A three-helix minibinder against a folate-pathway enzyme, mutation by mutation

Near the end of this target's chain sits an exposed tryptophan, with a phenylalanine just before it and arginines all around. That pairing sets the problem: a binder here has to offer a surface that suits flat aromatic rings and also cope with a lot of positive charge. The target is 2-amino-4-hydroxy-6-hydroxymethyldihydropteridine diphosphokinase from Alicyclobacillus, an enzyme of folate synthesis. The binder is a small helical protein. Every structure and every outcome described here is computed; nothing has been measured in a laboratory.

Target sequence: MAHPLHDAYIGAGSNVGRRIVHLGRAMEGLRPLGELAAVSSVYETAPVGYLDQGDFLNLAVHLRTPLAPHELLRALLAIEAQAGRTREIRFGPRTLDLDLLLYDDLALDTPELTLPHPRMWQRAFVMVPLAELRPDGLAPTGETWAALAARLREKGEVHEVGRFW

Starting binder sequence: SKYLKIGEAHFESAKEELKNIDPKFVQKLRMLSMILIMDIAEHPDEDSNEEEAEKLLKKAEKEKSKTLVALMKKLKKLVKKVKKEMKAKKQ

The tryptophan is Trp165 and its neighbor is Phe164. Around them lie the target's Ile20, Val21, Gly24, Met27 and Glu28, with Arg18, Arg19 and Arg31 supplying positive charge. The starting binder lays its second helix across this surface. Its Met31, Met34, Ile35 and Met38 cover the greasy part, while Lys28 pairs with the target's Glu28, Asp39 with Arg18 and Glu42 with Arg19. Leu4 and Glu8, on the first helix, touch the strand end near Gly162. Each variant below changes the running best, which at first is this starting design.

The first mutation is His43→Ile, in the loop after the second helix. The predicted effect is strongly negative, so His43 stays. His43 rests against the target's Arg18; with isoleucine the model finds no dependable placement, leaving no new contacts to read. One plausible reason is that isoleucine lacks a flat ring, a good partner for arginine.

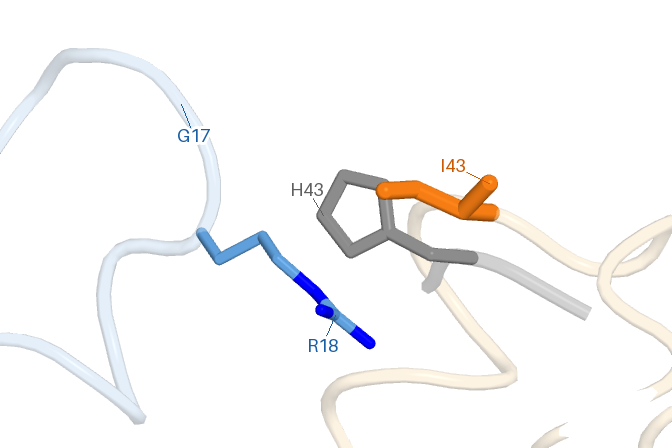
Binder mutation His43→Ile beside the target's Gly17 and Arg18, with the old side chain in gray, the new one in orange and the target's residues in blue. These views use one predicted model apiece and draw its polar contacts as dashes; the text counts only contacts that most of the models share.

The next variant makes His43→Phe at the same position. It is predicted to strengthen binding, and Phe43 is carried forward. Phe43 keeps the contact with the target's Arg18, and Asn49 now hydrogen-bonds to that arginine as well. The likely gain is a larger aromatic surface against Arg18, though the shifts nearby may contribute.

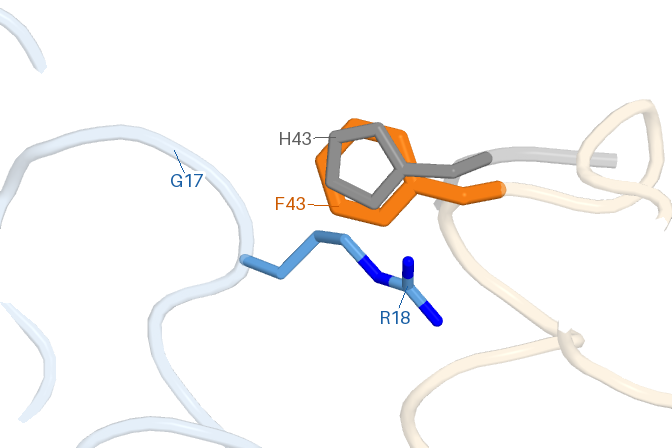
Binder mutation His43→Phe, shown with the target's Gly17 and Arg18.

Two mutations come together next: Leu4→Phe on the first helix and Phe43→Tyr in the loop. Predicted affinity is lower, and neither is kept. Leu4 touches the target's Gly162, whereas Phe4 spreads over Val161, Gly162, Arg163 and Phe164. Tyr43 still covers Gly17 and Arg18, and its side chain hydrogen-bonds to the backbone of Gly17. Those are gains on paper, but Asn49 loses its hydrogen bond to Arg18. The contacts do not settle the result, or which mutation is responsible.

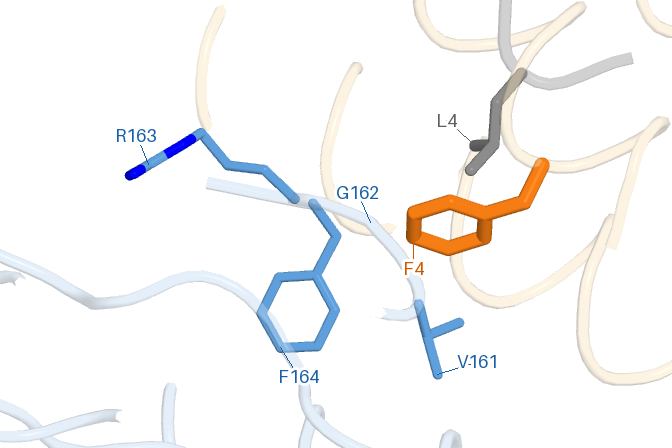
Binder mutation Leu4→Phe near the target's Val161, Gly162, Arg163 and Phe164.

Met31→Leu is a single change in the middle of the second helix. The model rates this variant much less likely to bind, and Met31 remains. Met31 nestles among the target's Met27, Glu28, Phe164 and Trp165; the leucine version has no reliable predicted placement. Both side chains are greasy, so the difference is probably one of shape: methionine is longer and more flexible.

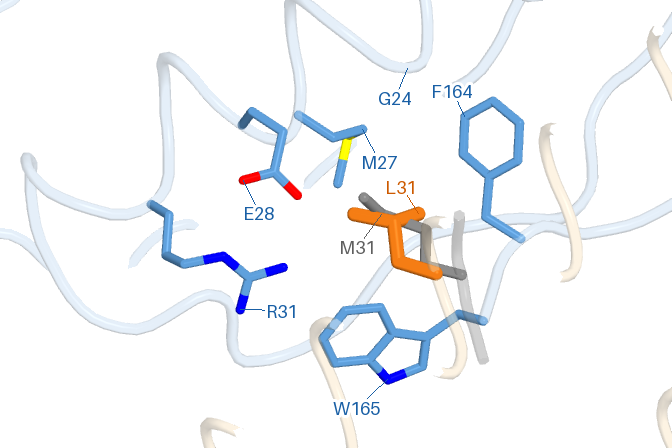
Binder mutation Met31→Leu, with the target's Gly24, Met27, Glu28, Arg31, Phe164 and Trp165.

Arg30→Tyr and Ile35→Val are then made together on the second helix. The pair is computed to be favorable, and both join the running best. Arg30 had no lasting contact with the target, but Tyr30 lies against Phe164 and Trp165. Val35 keeps Ile20 and Phe164, exchanging Gly24 for Val21. An aromatic side chain beside two aromatic residues is an appealing explanation, but the two mutations were not tested apart.

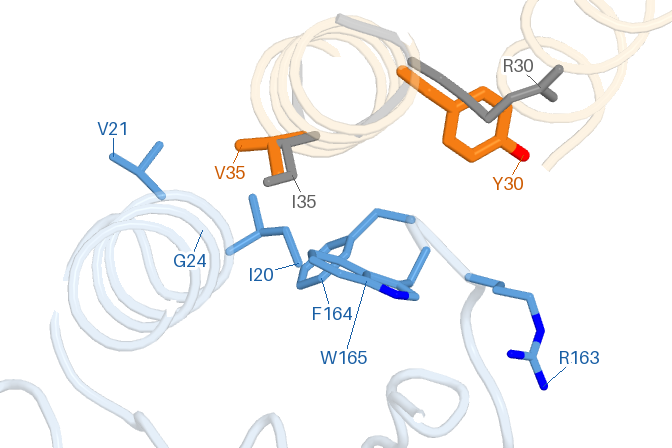
Binder mutations Arg30→Tyr and Ile35→Val, with the target's Ile20, Val21, Gly24, Arg163, Phe164 and Trp165.

Gln27→Leu, Tyr30→Ile and Asp39→Tyr make up the next variant. Its predicted effect is strongly negative, and all three are dropped. In the running best, Gln27 hydrogen-bonds to the target's Arg31 and covers Trp165, Tyr30 covers Phe164 and Trp165, and Asp39 forms a salt bridge with Arg18 while touching Val21. No trustworthy placement emerges for the variant. Losing the negative charge opposite Arg18 may hurt, but the blame cannot be divided.

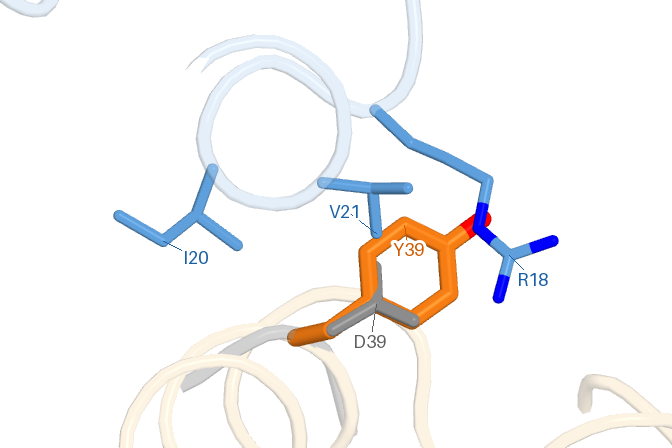
Binder mutation Asp39→Tyr, laid onto the earlier design's pose, near the target's Arg18, Ile20 and Val21.

Glu17→Ser alters the first helix. Predicted binding is essentially unchanged, and Glu17 is retained. Neither the glutamate nor the serine makes a lasting contact with the target, so a neutral result is what one would expect from a position outside the interface.

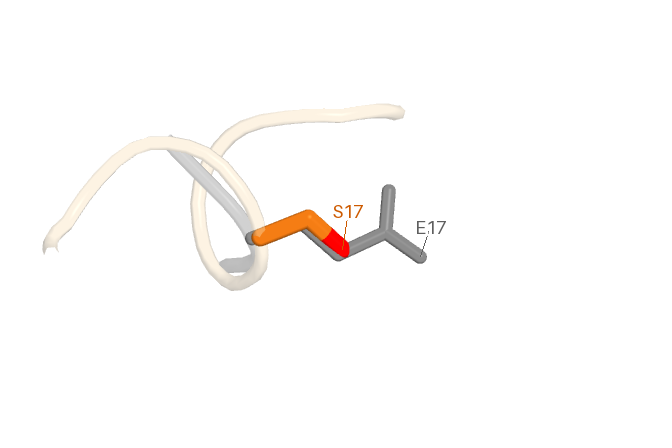
Binder mutation Glu17→Ser, with no target residue close enough to be drawn.

Glu8→Leu and Lys28→Ile are tried as a pair. Together they are predicted to weaken binding, and the running best keeps Glu8 and Lys28. Position 8 only grazes the target's Arg163 before and after. Lys28 forms a salt bridge with the target's Glu28, while Ile28 leans on Arg31 instead. Losing that charge pairing is the likelier cause, though the mutations were not separated.

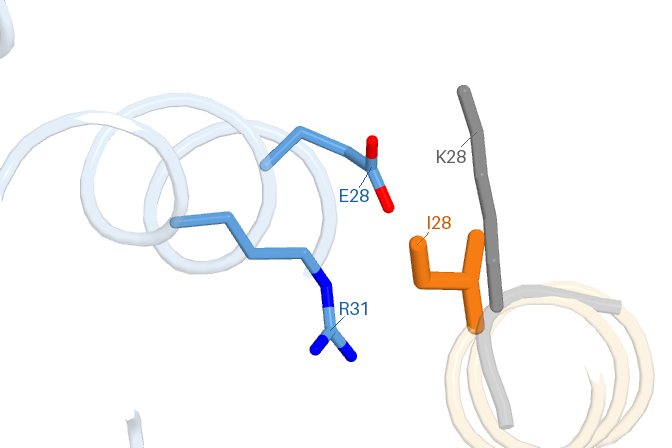
Binder mutation Lys28→Ile, with the target's Glu28 and Arg31.

The following variant combines Glu42→Arg, Phe43→Glu and Asn49→Asp. By the model it is much less likely to bind, and none is adopted. Glu42 had been paired with the target's Arg19, Phe43 had rested on Gly17 and Arg18, and Asn49 had hydrogen-bonded to Arg18. The new placement is too uncertain to interpret. Putting a positive side chain opposite Arg19 is a reasonable suspect, but only one of three.

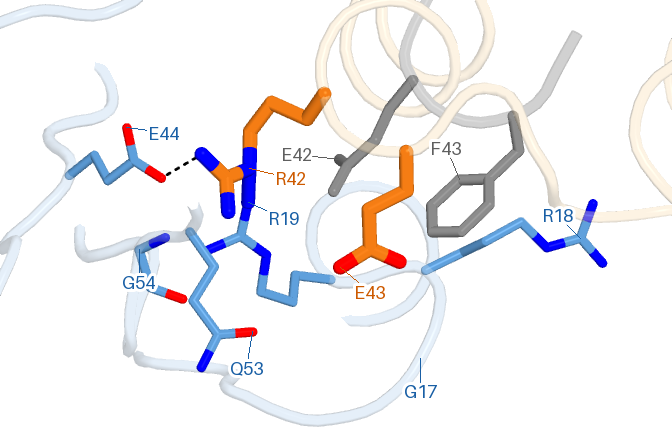
Binder mutations Glu42→Arg and Phe43→Glu, with the target's Gly17, Arg18, Arg19, Glu44, Gln53 and Gly54.

Tyr30→Val and Met38→Leu return to the second helix. Predicted affinity is much lower, so Tyr30 and Met38 stay. Val30 loses the lasting contact that Tyr30 had with the target's Phe164 and Trp165. Leu38 keeps Ile20 but trades Val161 for Phe164, and Gln27 comes away from Trp165. The small, non-aromatic valine probably leaves the aromatic patch less covered; the share due to Leu38 is unknown.

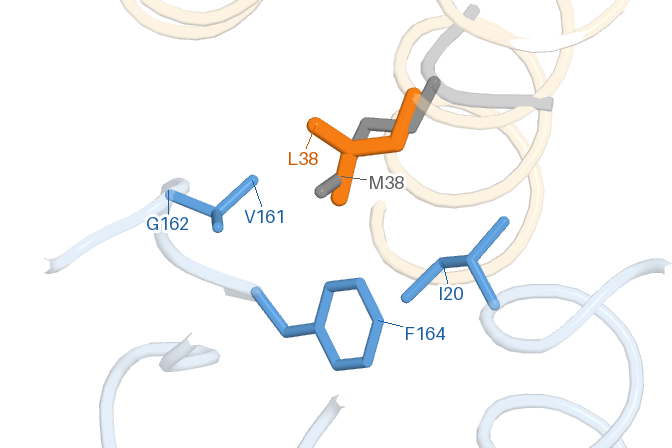
Binder mutation Met38→Leu, with the target's Ile20, Val161, Gly162 and Phe164.

Next come Met38→Val, Glu42→Asp and Asn49→Phe. The set is computed to be highly unfavorable, and the running best does not change. Val38 keeps the target's Ile20 but loses Val161, perhaps because it is shorter than methionine. Asp42 preserves the salt bridge with Arg19. Phe49 merely brushes Arg18, without the hydrogen bond Asn49 made, and Glu46 loses its salt bridge with Arg18. Any of these losses could matter.

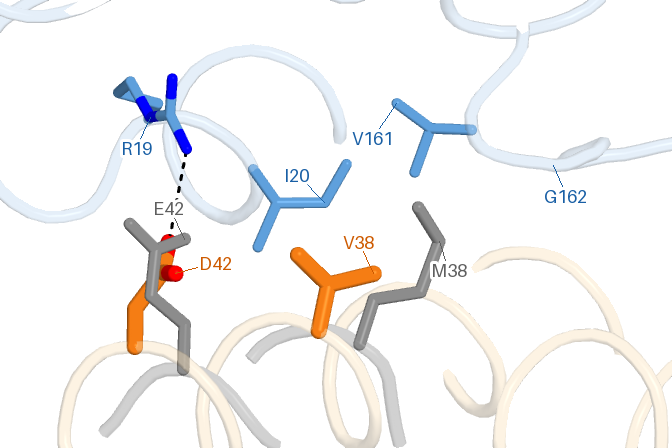
Binder mutations Met38→Val and Glu42→Asp, with the target's Arg19, Ile20, Val161 and Gly162.

Phe25→Ile, Gln27→Lys and Lys28→Arg change three nearby positions. The predicted effect is positive, and all three are carried forward. Position 25 has no lasting target contact either way. Lys27 still covers the target's Trp165 but gives up the hydrogen bond to Arg31. Arg28 keeps the salt bridge with Glu28 and also touches Arg31, despite the like charge there. The larger Arg28 may help by reaching both residues, but the mutations arrived together.

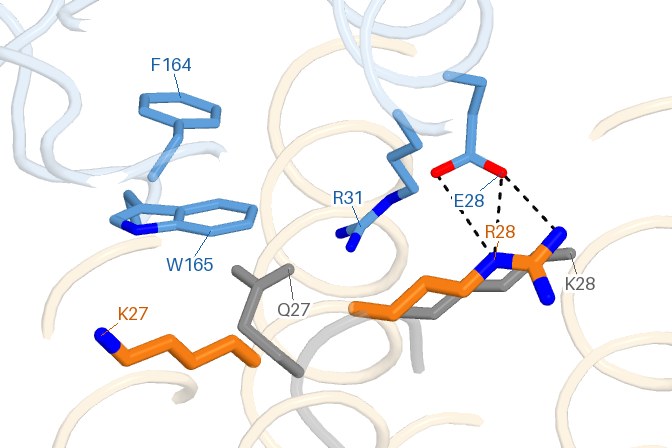
Binder mutations Gln27→Lys and Lys28→Arg, with the target's Glu28, Arg31, Phe164 and Trp165.

Lys27→Tyr and Tyr30→Glu are made on that new background. The pair is predicted to weaken binding greatly, and both are discarded. Lys27 covers the target's Trp165; Tyr30 covers Phe164 and Trp165, and its side chain hydrogen-bonds to the backbone of Arg163. The variant yields no dependable placement. Glutamate cannot replace tyrosine's aromatic surface, which may be part of the problem.

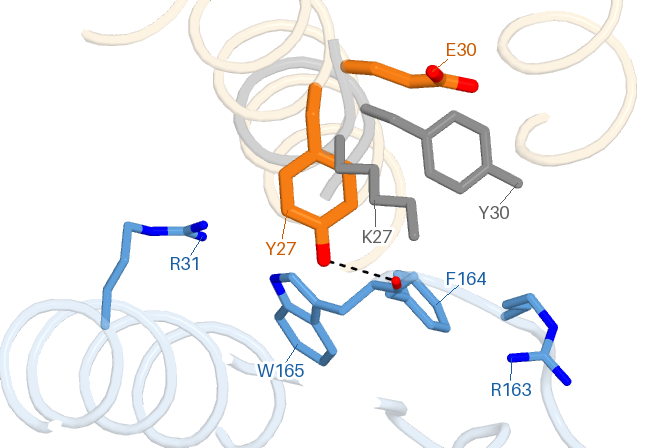
Binder mutations Lys27→Tyr and Tyr30→Glu, with the target's Arg31, Arg163, Phe164 and Trp165.

Met34→Trp puts a much larger side chain at the center of the second helix. The model makes this variant much less likely to bind, so Met34 is kept. Met34 touches the target's Phe164. Trp34 reaches Ile20, Val42, Val161, Gly162, Arg163 and Phe164, and its side chain hydrogen-bonds to the backbone of Arg163. Yet Leu4 and Met38 lose Phe164, and Tyr30 loses its own hydrogen bond to Arg163. Trp34's bulk probably displaces its neighbors.

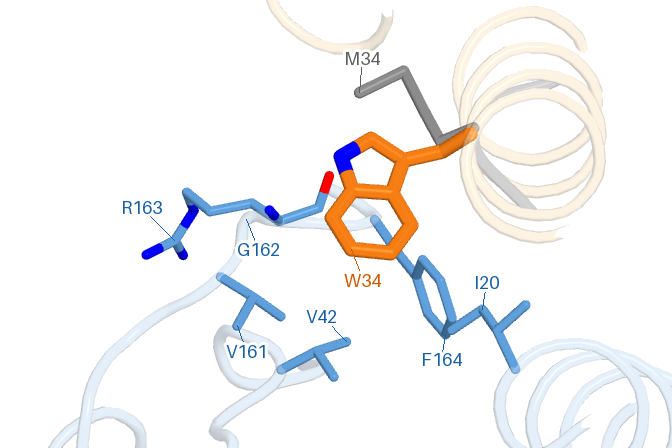
Binder mutation Met34→Trp, with the target's Ile20, Val42, Val161, Gly162, Arg163 and Phe164.

Lys27→Tyr now appears alone. Predicted affinity is again much lower, and Lys27 stays. Tyr27 covers the target's Trp165 and its side chain hydrogen-bonds to that residue's backbone. Meanwhile Arg28 no longer rests against Glu28 and Arg31, and Tyr30 leaves Phe164. The ring seems to gain its own contacts at its neighbors' expense, and this mutation is harmful in the model even without Tyr30→Glu.

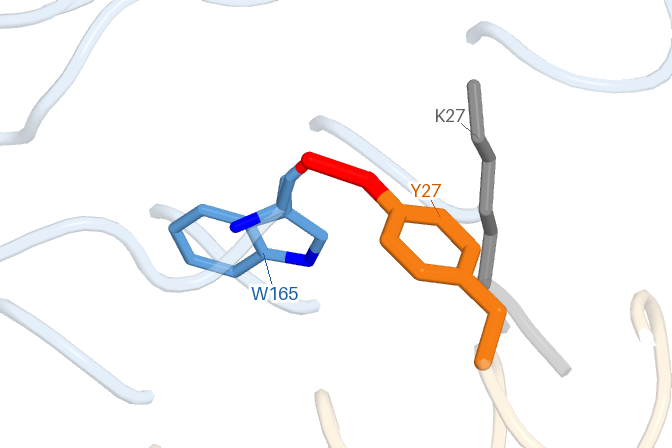
Binder mutation Lys27→Tyr beside the target's Trp165.

Asp39→Lys reverses a charge. It is computed to be strongly unfavorable, and Asp39 remains. Asp39 pairs with the target's Arg18 and touches Val21; the lysine variant has no settled placement. Repulsion between lysine and Arg18 is the natural inference.

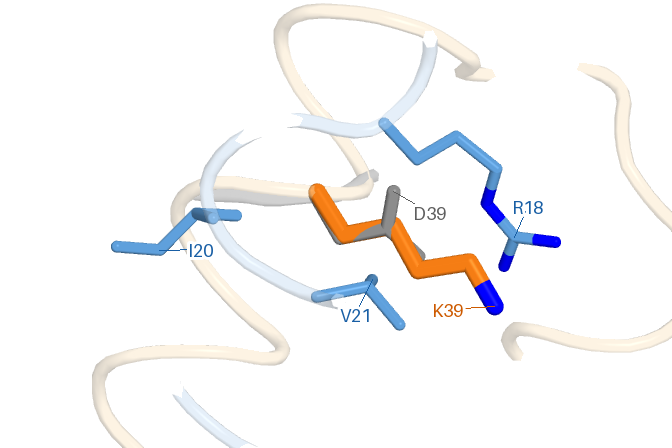
Binder mutation Asp39→Lys, laid onto the earlier design's pose, near the target's Arg18, Ile20 and Val21.

Lys27→Gln and Arg28→Lys restore two earlier residues while Ile25 stays. The predicted effect is strongly negative, and the running best stands. Gln27 regains its hydrogen bond to the target's Arg31 and still covers Trp165. Lys28 touches Glu28 but no longer Arg31, and Met31, Leu32 and Val35 each lose a contact. The smaller reach of Lys28 may contribute, but the two mutations are not separated.

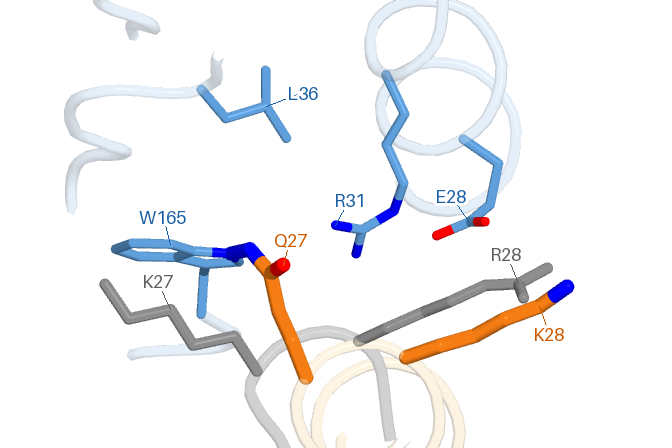
Binder mutations Lys27→Gln and Arg28→Lys, with the target's Glu28, Arg31, Leu36 and Trp165.

The overall best is therefore the design carrying Phe25→Ile, Gln27→Lys, Lys28→Arg, Arg30→Tyr, Ile35→Val and His43→Phe. Its predicted binding is far better than that of the starting design.

Final binder sequence: SKYLKIGEAHFESAKEELKNIDPKIVKRLYMLSMVLIMDIAEFPDEDSNEEEAEKLLKKAEKEKSKTLVALMKKLKKLVKKVKKEMKAKKQ

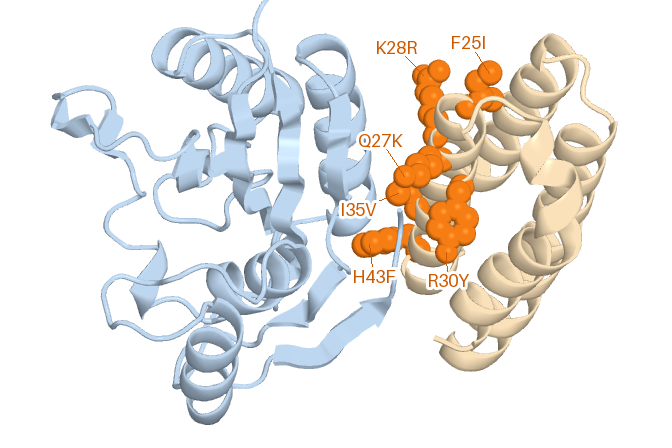
The whole final complex, with the target in pale blue, the binder in pale orange and the side chains that differ from the start as orange spheres.

What this target wants, according to the predictions, is a second helix that covers Phe164 and Trp165 without crowding. They favor methionine at binder positions 31 and 34, where leucine and tryptophan respectively fare badly alone. Methionine also looks best at 38, though its replacements were tested only in company. Tyrosine suits position 30, with the same caution, and valine is accepted at 35.

Around that greasy center, charge should answer charge. Asp39 faces the target's Arg18, and replacing it with lysine is costly by itself. Glu42 suits Arg19, while a positive residue there is a risk not tested in isolation. Arg28 can pair with the target's Glu28, and Lys27 beside it covers Trp165; the predictions favor them together. In the loop, phenylalanine at 43 suits Arg18 and isoleucine does not.

The main things to avoid are a positive charge facing Arg18, the loss of aromatic cover over Phe164 and Trp165, and large rings at 27 or 34. Those rings add contacts of their own yet disturb their neighbors, so a longer list of contacts is no assurance of stronger predicted binding.